Minibinder design against cytochrome c oxidase subunit VIb

A tyrosine, flanked by tryptophans on one side and a methionine on the other, marked the middle of a largely helical site on cytochrome c oxidase subunit VIb from leotiomyceta. All structures and outcomes here were computed, with effects on binding estimated from modelled interfaces rather than measured.

Target sequence: MGLFSSSQTQTKPPQPEASKDGGFIAPDRTARAQCWEGRDAFFACLEKNGIIDSVREDKKAREQCAPELAQFEKTCASSWVTYFKKRRVMEYQRDLTIKKLSAQGVQGQP

Starting 64-residue binder: NIYEEALKKGQIVLENPSDEDYDEFLQLVAKVDEEFEDEDDMEEFAEAIDKVLDKMLALMAAKQ

Structure prediction before any mutation:
Amino acid sequence: MGLFSSSQTQTKPPQPEASKDGGFIAPDRTARAQCWEGRDAFFACLEKNGIIDSVREDKKAREQCAPELAQFEKTCASSWVTYFKKRRVMEYQRDLTIKKLSAQGVQGQP
Amino acid sequence: NIYEEALKKGQIVLENPSDEDYDEFLQLVAKVDEEFEDEDDMEEFAEAIDKVLDKMLALMAAKQ
Repeated sequence: MGLFSSSQTQTKPPQPEASKDGGFIAPDRTARAQCWEGRDAFFACLEKNGIIDSVREDKKAREQCAPELAQFEKTCASSWVTYFKKRRVMEYQRDLTIKKLSAQGVQGQP
Repeated sequence: NIYEEALKKGQIVLENPSDEDYDEFLQLVAKVDEEFEDEDDMEEFAEAIDKVLDKMLALMAAKQ
């Protein structure tokens, strides 16, 4: 019987994100997980509404994604809310630059 | 620590903008999400990096 009973809990599939809503709340760890969940939900809403820069288009983001933005702002410190919004814009801009360079320098491979 | 590395790389990009340093900066900030640090350090990082991000976004807009 090499297959010991611990097999019932040997599943460590957890990706790095935290539990969604725990019966256990660690002050910093659970808050961070909730912040990132709120971030992801807000960014998904931005994507559906075609909003790239939600800092410049704050009014549109609040109109189109009010529940998601409210949750994001509740679960993240405001400095982190701003950081993630700006980082998203930077990542988008980098992706655009990569696509431009590919179009200029290559034959358009898929 | 990863927070200080990201801040230093960001300042280097602001001084001498290059696509390679910019990409390294984005990779470092993405690792910030994975590194577990003291929560005071996380807040301090987010506040410090805010000015760096503003300047980077302005530089990127000027290049566009």

The binder met the target with its second and third helices and the loop between them. Its nonpolar side chains covered target W80, Y83 and M90, while its aspartates paired with target R39, K86, R87 and R94. Each candidate carried substitutions in the binder and was compared with the reference, the best design up to that point.

1. E37L, in the loop, was predicted to impair binding severely. The glutamate had only grazed target R32, and the candidate could not be placed reliably on the target. So slight a contact did not explain the loss, though the loop may have needed a polar residue there.

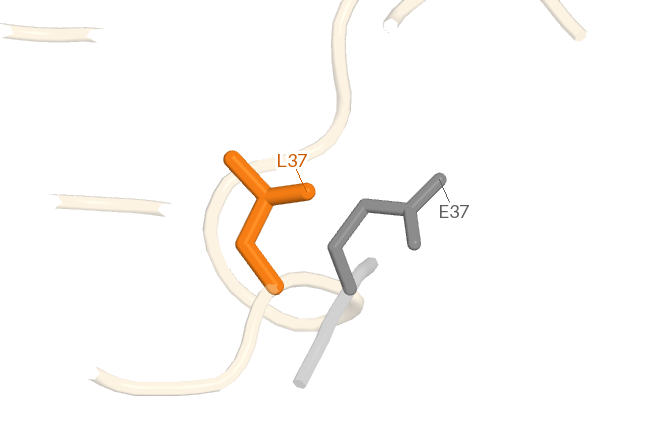
E37L laid onto the earlier pose, with the old side chain gray and the new one orange; target residues, blue in close-ups, were too distant to draw. In every panel, a dashed line is a polar contact in that particular model; the text counts only contacts that most of the models share.

2. D19R, D23E and F36Y together caused a large predicted impairment. Binder D19 had brushed target T97 and L101, D23 had formed a salt bridge with target R94, and F36 had rested against target R32. No dependable pose emerged, and the substitutions could not be judged separately.

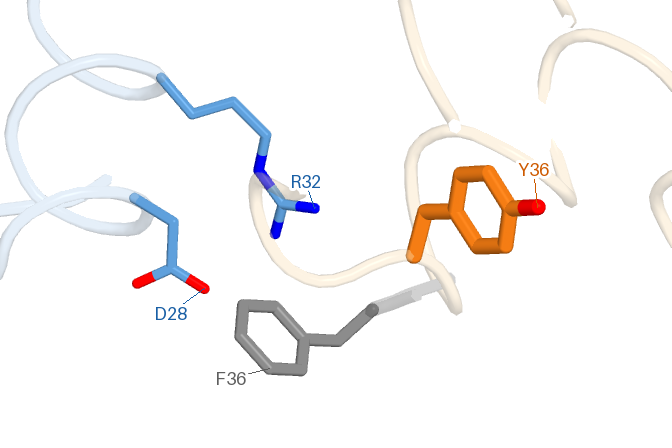
F36Y laid onto the earlier pose, near target D28 and R32.

3. V29Q, F45S and L57M were also predicted to impair binding greatly. The original residues had covered target Y83 and R87, W80 and Y83, and K86, V89 and M90, respectively. The new pose was uncertain, but putting polar groups in place of the valine and phenylalanine plausibly deprived target Y83 of its nonpolar surroundings.

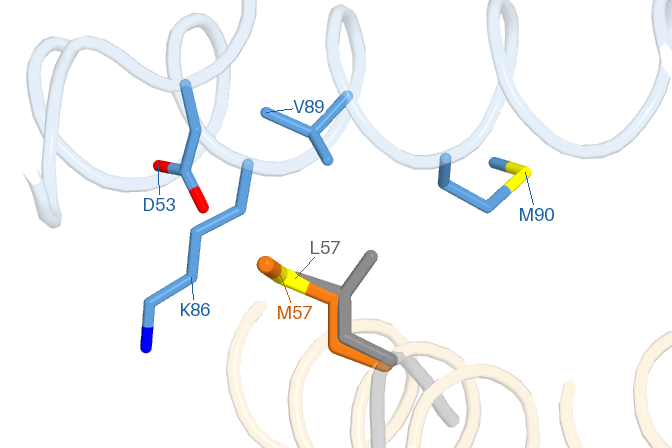
L57M with target D53, K86, V89 and M90.

4. V29L with M42F was predicted to improve binding, and this candidate became the reference. The leucine stayed against target Y83 and R87, without the valine's backbone hydrogen bonds. The methionine had reached only target W80, whereas the phenylalanine met W80, Y83 and F84, suggesting that a ring suited this aromatic cluster. Binder Y22 and D33 gained hydrogen bonds to target Q93 and Y83, although D33 lost target W36 and R39. Neither substitution was tested alone.

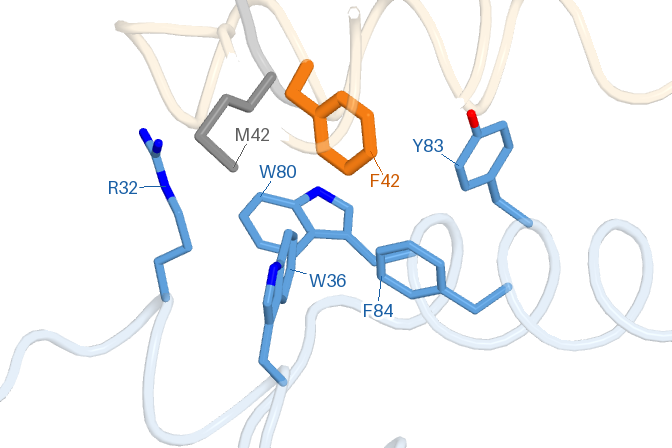
M42F among target R32, W36, W80, Y83 and F84.

5. E20L and L26I left predicted binding about the same, so the reference stayed. Binder position 20 had no lasting contact in either form. The isoleucine kept target M90 and R94 but not E91, and binder Y22 lost its bond to target Q93. These contacts appeared to be dispensable.

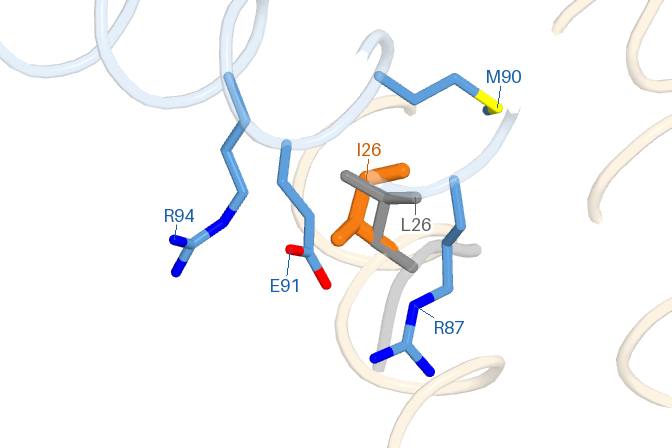
L26I with target R87, M90, E91 and R94.

6. With D50Q and L57Y, the prediction was impaired binding. The neutral glutamine gave up the salt bridge to target K86 and lay against T82. The tyrosine left target K86 and M90, keeping V89 while reaching R56 and hydrogen-bonding to target D53. Binder F42 also lost target F84. The new contacts apparently did not repay the lost charge pairing and central packing.

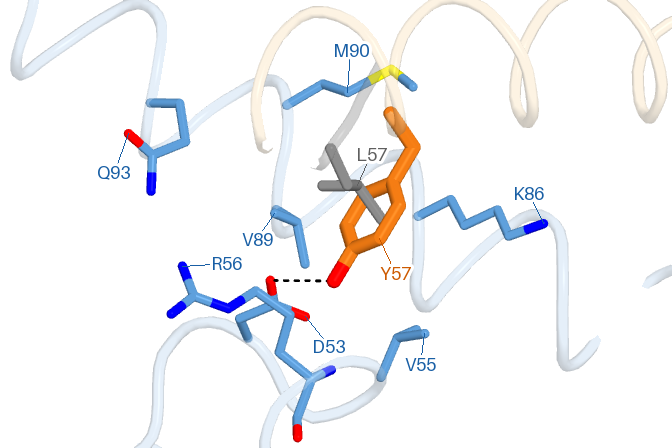
L57Y with target D53, R56, K86, V89 and M90.

7. F36W, A46L and L53E were predicted to impair binding sharply. Binder F36 had touched target R32, W36 and W80, A46 had touched target S79, and L53 had lain across target Y83, K86 and M90. No trustworthy pose was found. Burying a charge at position 53 was one likely cost, though the other substitutions added bulk.

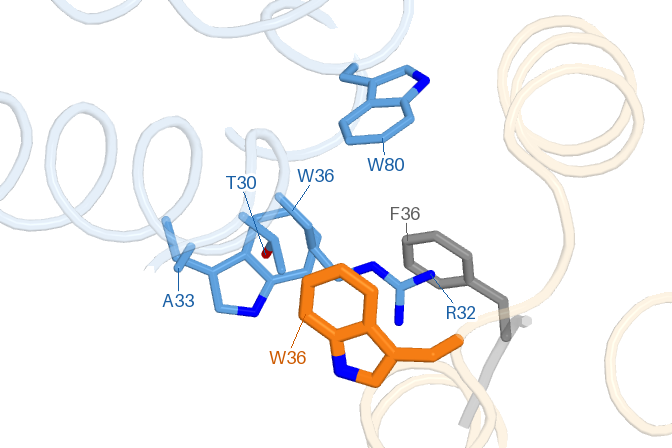
F36W laid onto the earlier pose, near target R32, W36 and W80.

8. The combination of L29I, D50Q and K55E was predicted to impair binding. The isoleucine kept target Y83 and R87 and added a backbone hydrogen bond to Y83, while position 55 stayed off the interface. Binder Q50 touched target T82 and traded the salt bridge to K86 for a hydrogen bond. As in candidate 6, the missing negative charge was a possible cause.

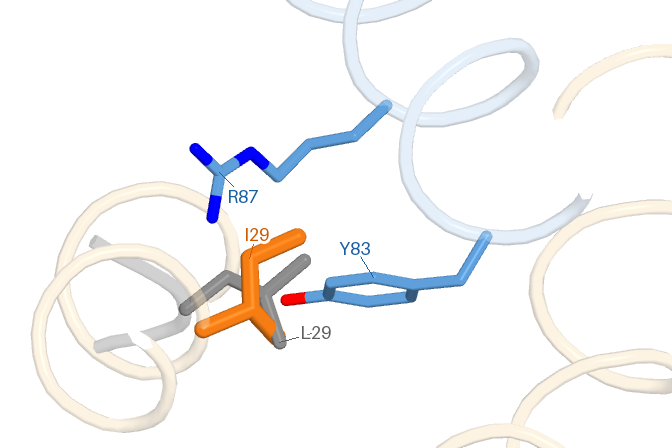
L29I beside target Y83 and R87.

9. L29I with D33L gave a large predicted impairment. Binder L29 had lain against target Y83 and R87, and D33 had hydrogen-bonded to that tyrosine and paired with that arginine. The complex could not be modelled with confidence. Because I29 had kept its contacts in candidate 8, suspicion fell mainly on removing the carboxylate.

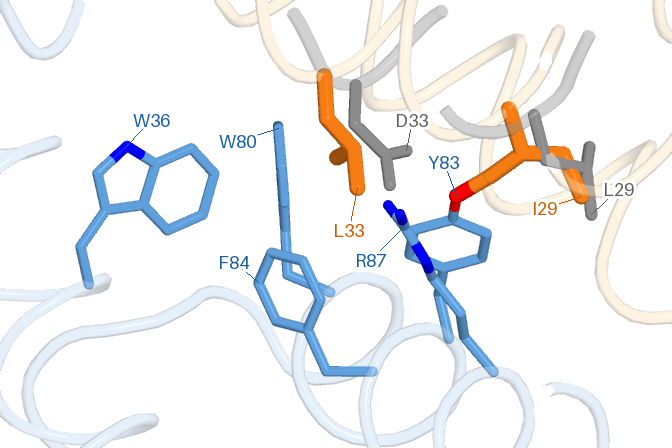
D33L and L29I with target W36, W80, Y83, F84 and R87.

10. E34S, E39S and L57I were predicted to improve binding and were carried forward as the new reference. Position 34 had no persistent contact before or after, and S39 gave up the glutamate's contacts with target R32 and W80. The isoleucine retained target K86, V89 and M90 and added a backbone hydrogen bond to Q93. Binder F36 gained target A31 and C35, and D33 regained target W36. The small serines may have let the loop settle, but no substitution was isolated.

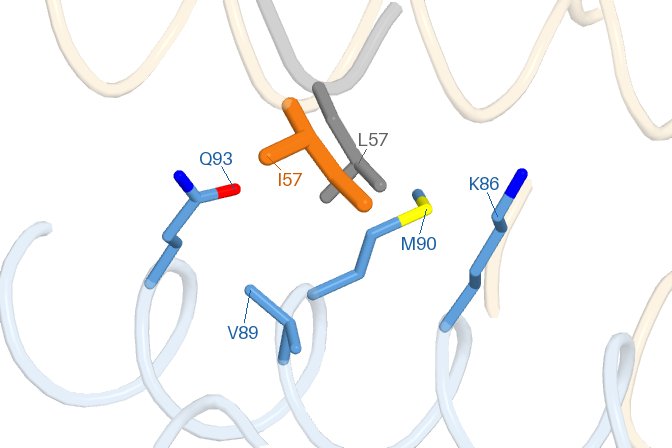
L57I with target K86, V89, M90 and Q93.

11. D19P, F36W and I57L were predicted to impair binding heavily. The proline lost the aspartate's faint contact with target T97 and L101. The tryptophan held target R32 and W80 but lost A31, C35 and W36, and the leucine kept target V89 and M90 but lost K86 and Q93. Packing thus thinned at both ends of the interface.

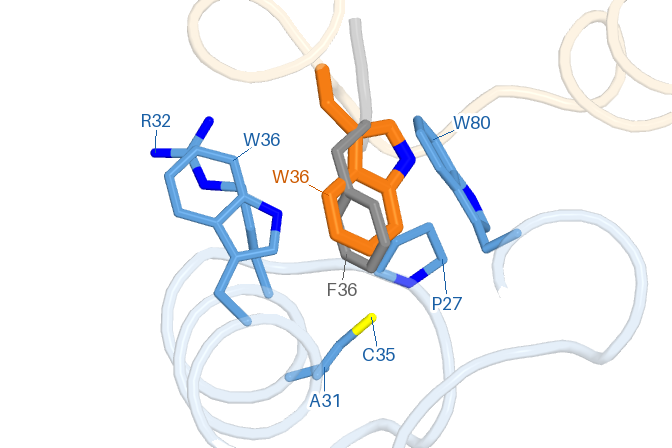
F36W with target A31, R32, C35, W36 and W80.

12. Binding was predicted to be impaired by F36P and A61S. Where the phenylalanine had nestled among target A31, R32, C35, W36 and W80, the proline only skimmed R32. The serine turned a marginal contact with target Q93 into a hydrogen bond, which apparently could not offset the emptied pocket.

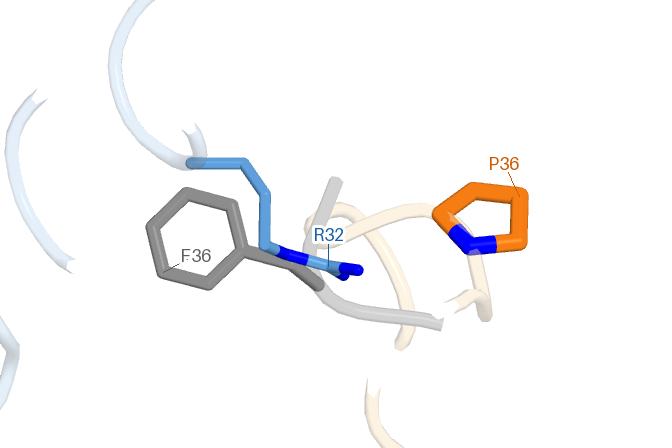
F36P near target R32, with the old binder laid onto the new pose.

13. F36W alone was predicted to impair binding. The tryptophan kept target A31, R32, C35 and W80 but lost target W36, suggesting that the larger ring fitted this pocket less well. The loss was smaller than in candidate 11, so the accompanying substitutions there had probably added to it.

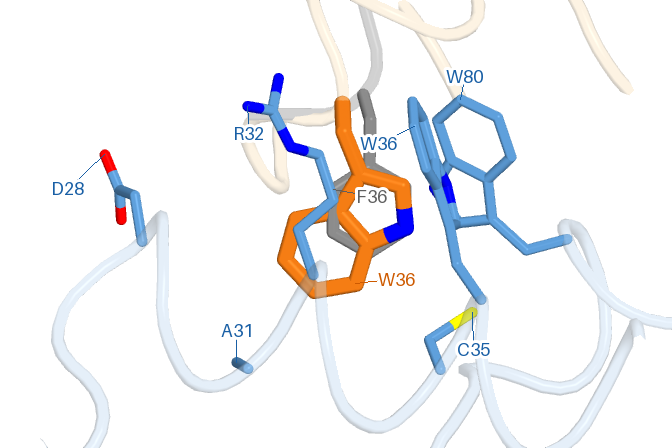
F36W with target D28, A31, R32, C35, W36 and W80.

14. F36L and D50P produced a severe predicted impairment. Of the phenylalanine's partners, the leucine kept only target W80. The proline touched target T82 and K86 but could form no salt bridge, and may have distorted the third helix. Binder E43 also lost its hydrogen bond to target S79.

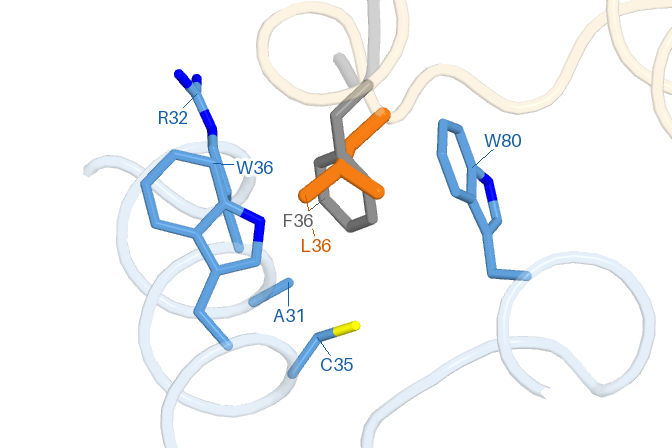
F36L with target A31, R32, C35, W36 and W80.

15. D23E, F36Y and I57S were together predicted to impair binding. The glutamate preserved the salt bridge to target R94, but the tyrosine lost target A31 and W36. The serine scarcely reached target M90 and left K86, V89 and Q93. Reduced nonpolar contact at positions 36 and 57 seemed the likeliest explanation.

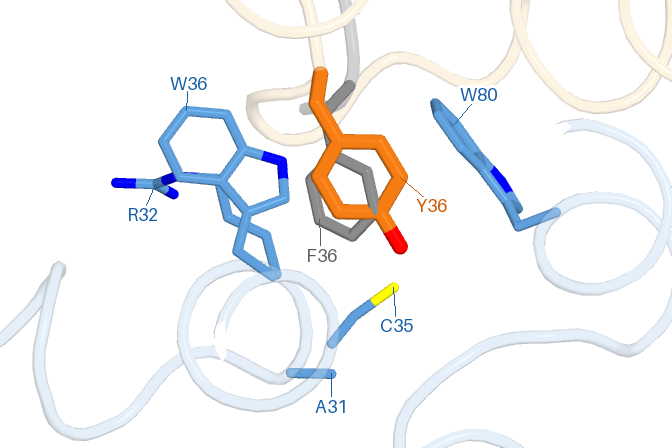
F36Y with target A31, R32, C35, W36 and W80.

16. D33L with I49F was predicted to impair binding drastically. Binder D33 had touched target W36 and F84 while pairing with R87, and I49 had rested on target Y83. As in candidate 9, the pose was unreliable, again suggesting a need for the carboxylate, although F49 might also have crowded target Y83.

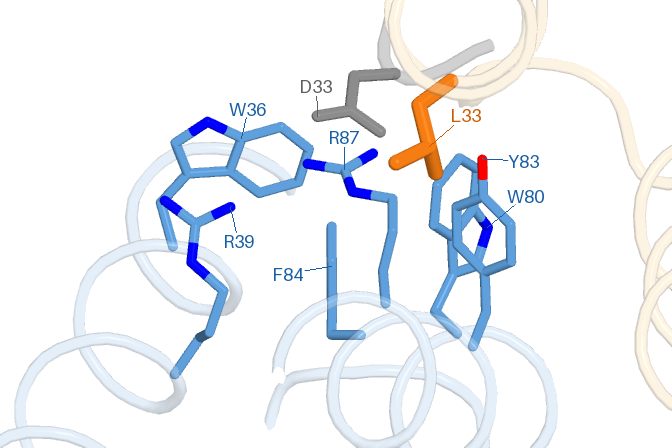
D33L laid onto the earlier pose, near target W36, R39, Y83, F84 and R87.

17. M60Y was predicted to improve binding, making this candidate the reference. The methionine had touched only target Q93, while the tyrosine lay against Q93 and R94 and made a backbone hydrogen bond to T97. Binder A61 also settled against target Q93. The broad ring probably covered these long polar side chains well enough to outweigh the loss of binder D23's salt bridge to target R94.

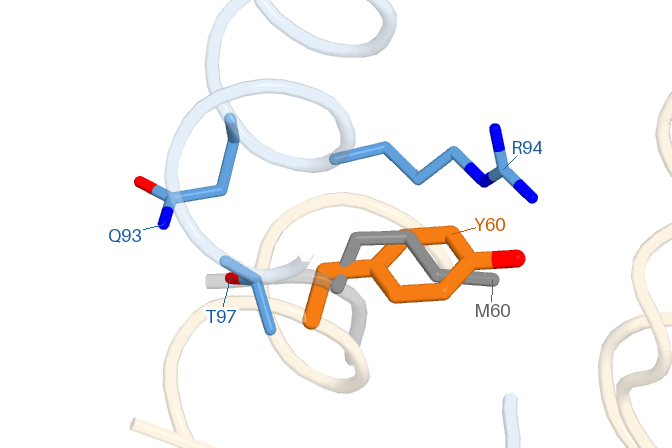
M60Y with target Q93, R94 and T97, the old binder laid onto the new pose.

18. For L29R and E43L, a large impairment of binding was predicted. Binder L29 had leaned on target R87, and E43 had hydrogen-bonded to target S79. No credible pose remained. An arginine facing target R87 could have been repelled, and the leucine could not have supplied the side-chain hydrogen bond.

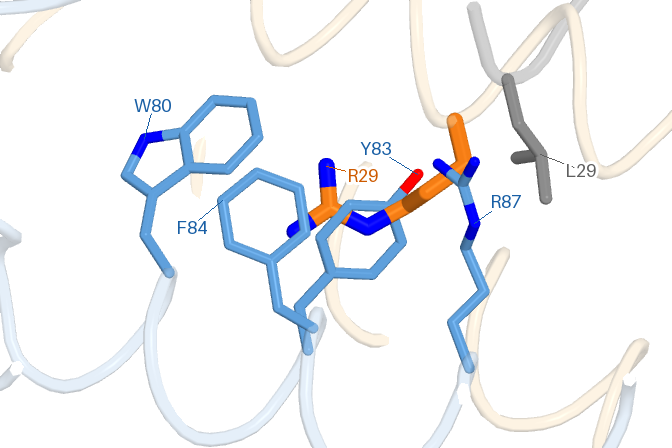
L29R laid onto the earlier pose, near target W80, Y83, F84 and R87.

19. S39F was predicted to impair binding markedly, by a large margin. The serine had made no stable contact, whereas the phenylalanine met target D28, R32 and W80. The pose shifted, with binder F36 losing target A31, and binder S34 and D19 losing their bonds to target R32 and R94. The added bulk seemed to push the binder out of a better fit.

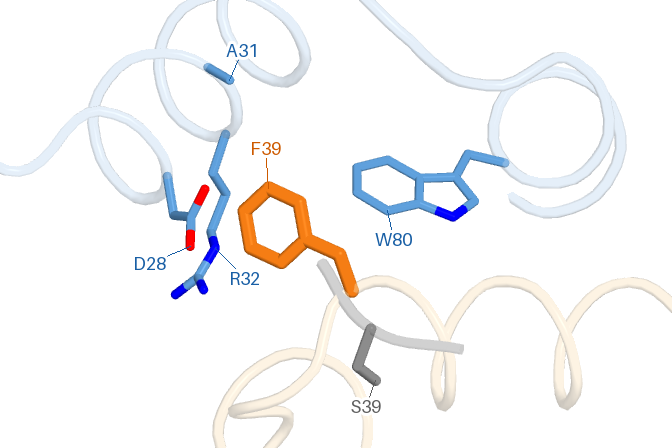
S39F with target D28, A31, R32 and W80, the old binder laid onto the new pose.

Candidate 17 was the best design overall, carrying V29L, E34S, E39S, M42F, L57I and M60Y. It had a confidently modelled interface and was predicted to bind far better than the starting design.

Final sequence: NIYEEALKKGQIVLENPSDEDYDEFLQLLAKVDSEFEDSDDFEEFAEAIDKVLDKMIALYAAKQ

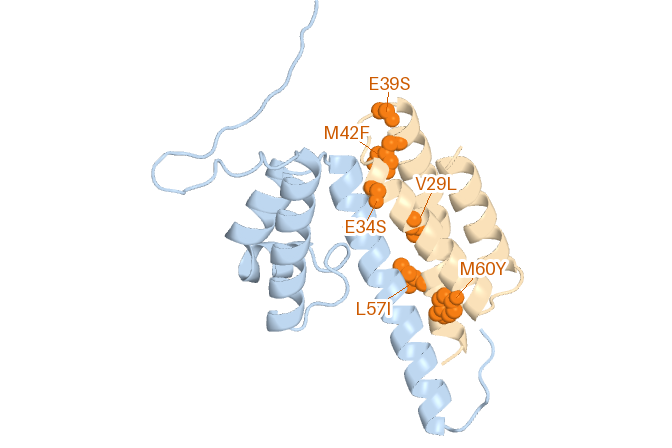
The final complex, with the target pale blue, the binder pale orange and side chains that differ from the start as orange spheres.

The predictions favored a binder with aromatic F42 and F45 and aliphatic I49 around target Y83, and with nonpolar L29, L53, M56 and I57 along target K86, R87 and M90. They favored phenylalanine at binder position 36, in the pocket by target R32 and W80, and tyrosine at 60, against target Q93 and R94. Aspartates at binder positions 33 and 50 appeared to suit target R87 and K86, though that evidence came from combined substitutions.

The clearest things to avoid were leucine at binder position 37, phenylalanine at 39 and tryptophan at 36, each unfavorable on its own. Less directly, the predictions argued against other replacements of binder F36, removal of those aspartates, and polar or charged residues at positions 29, 45, 53 and 57.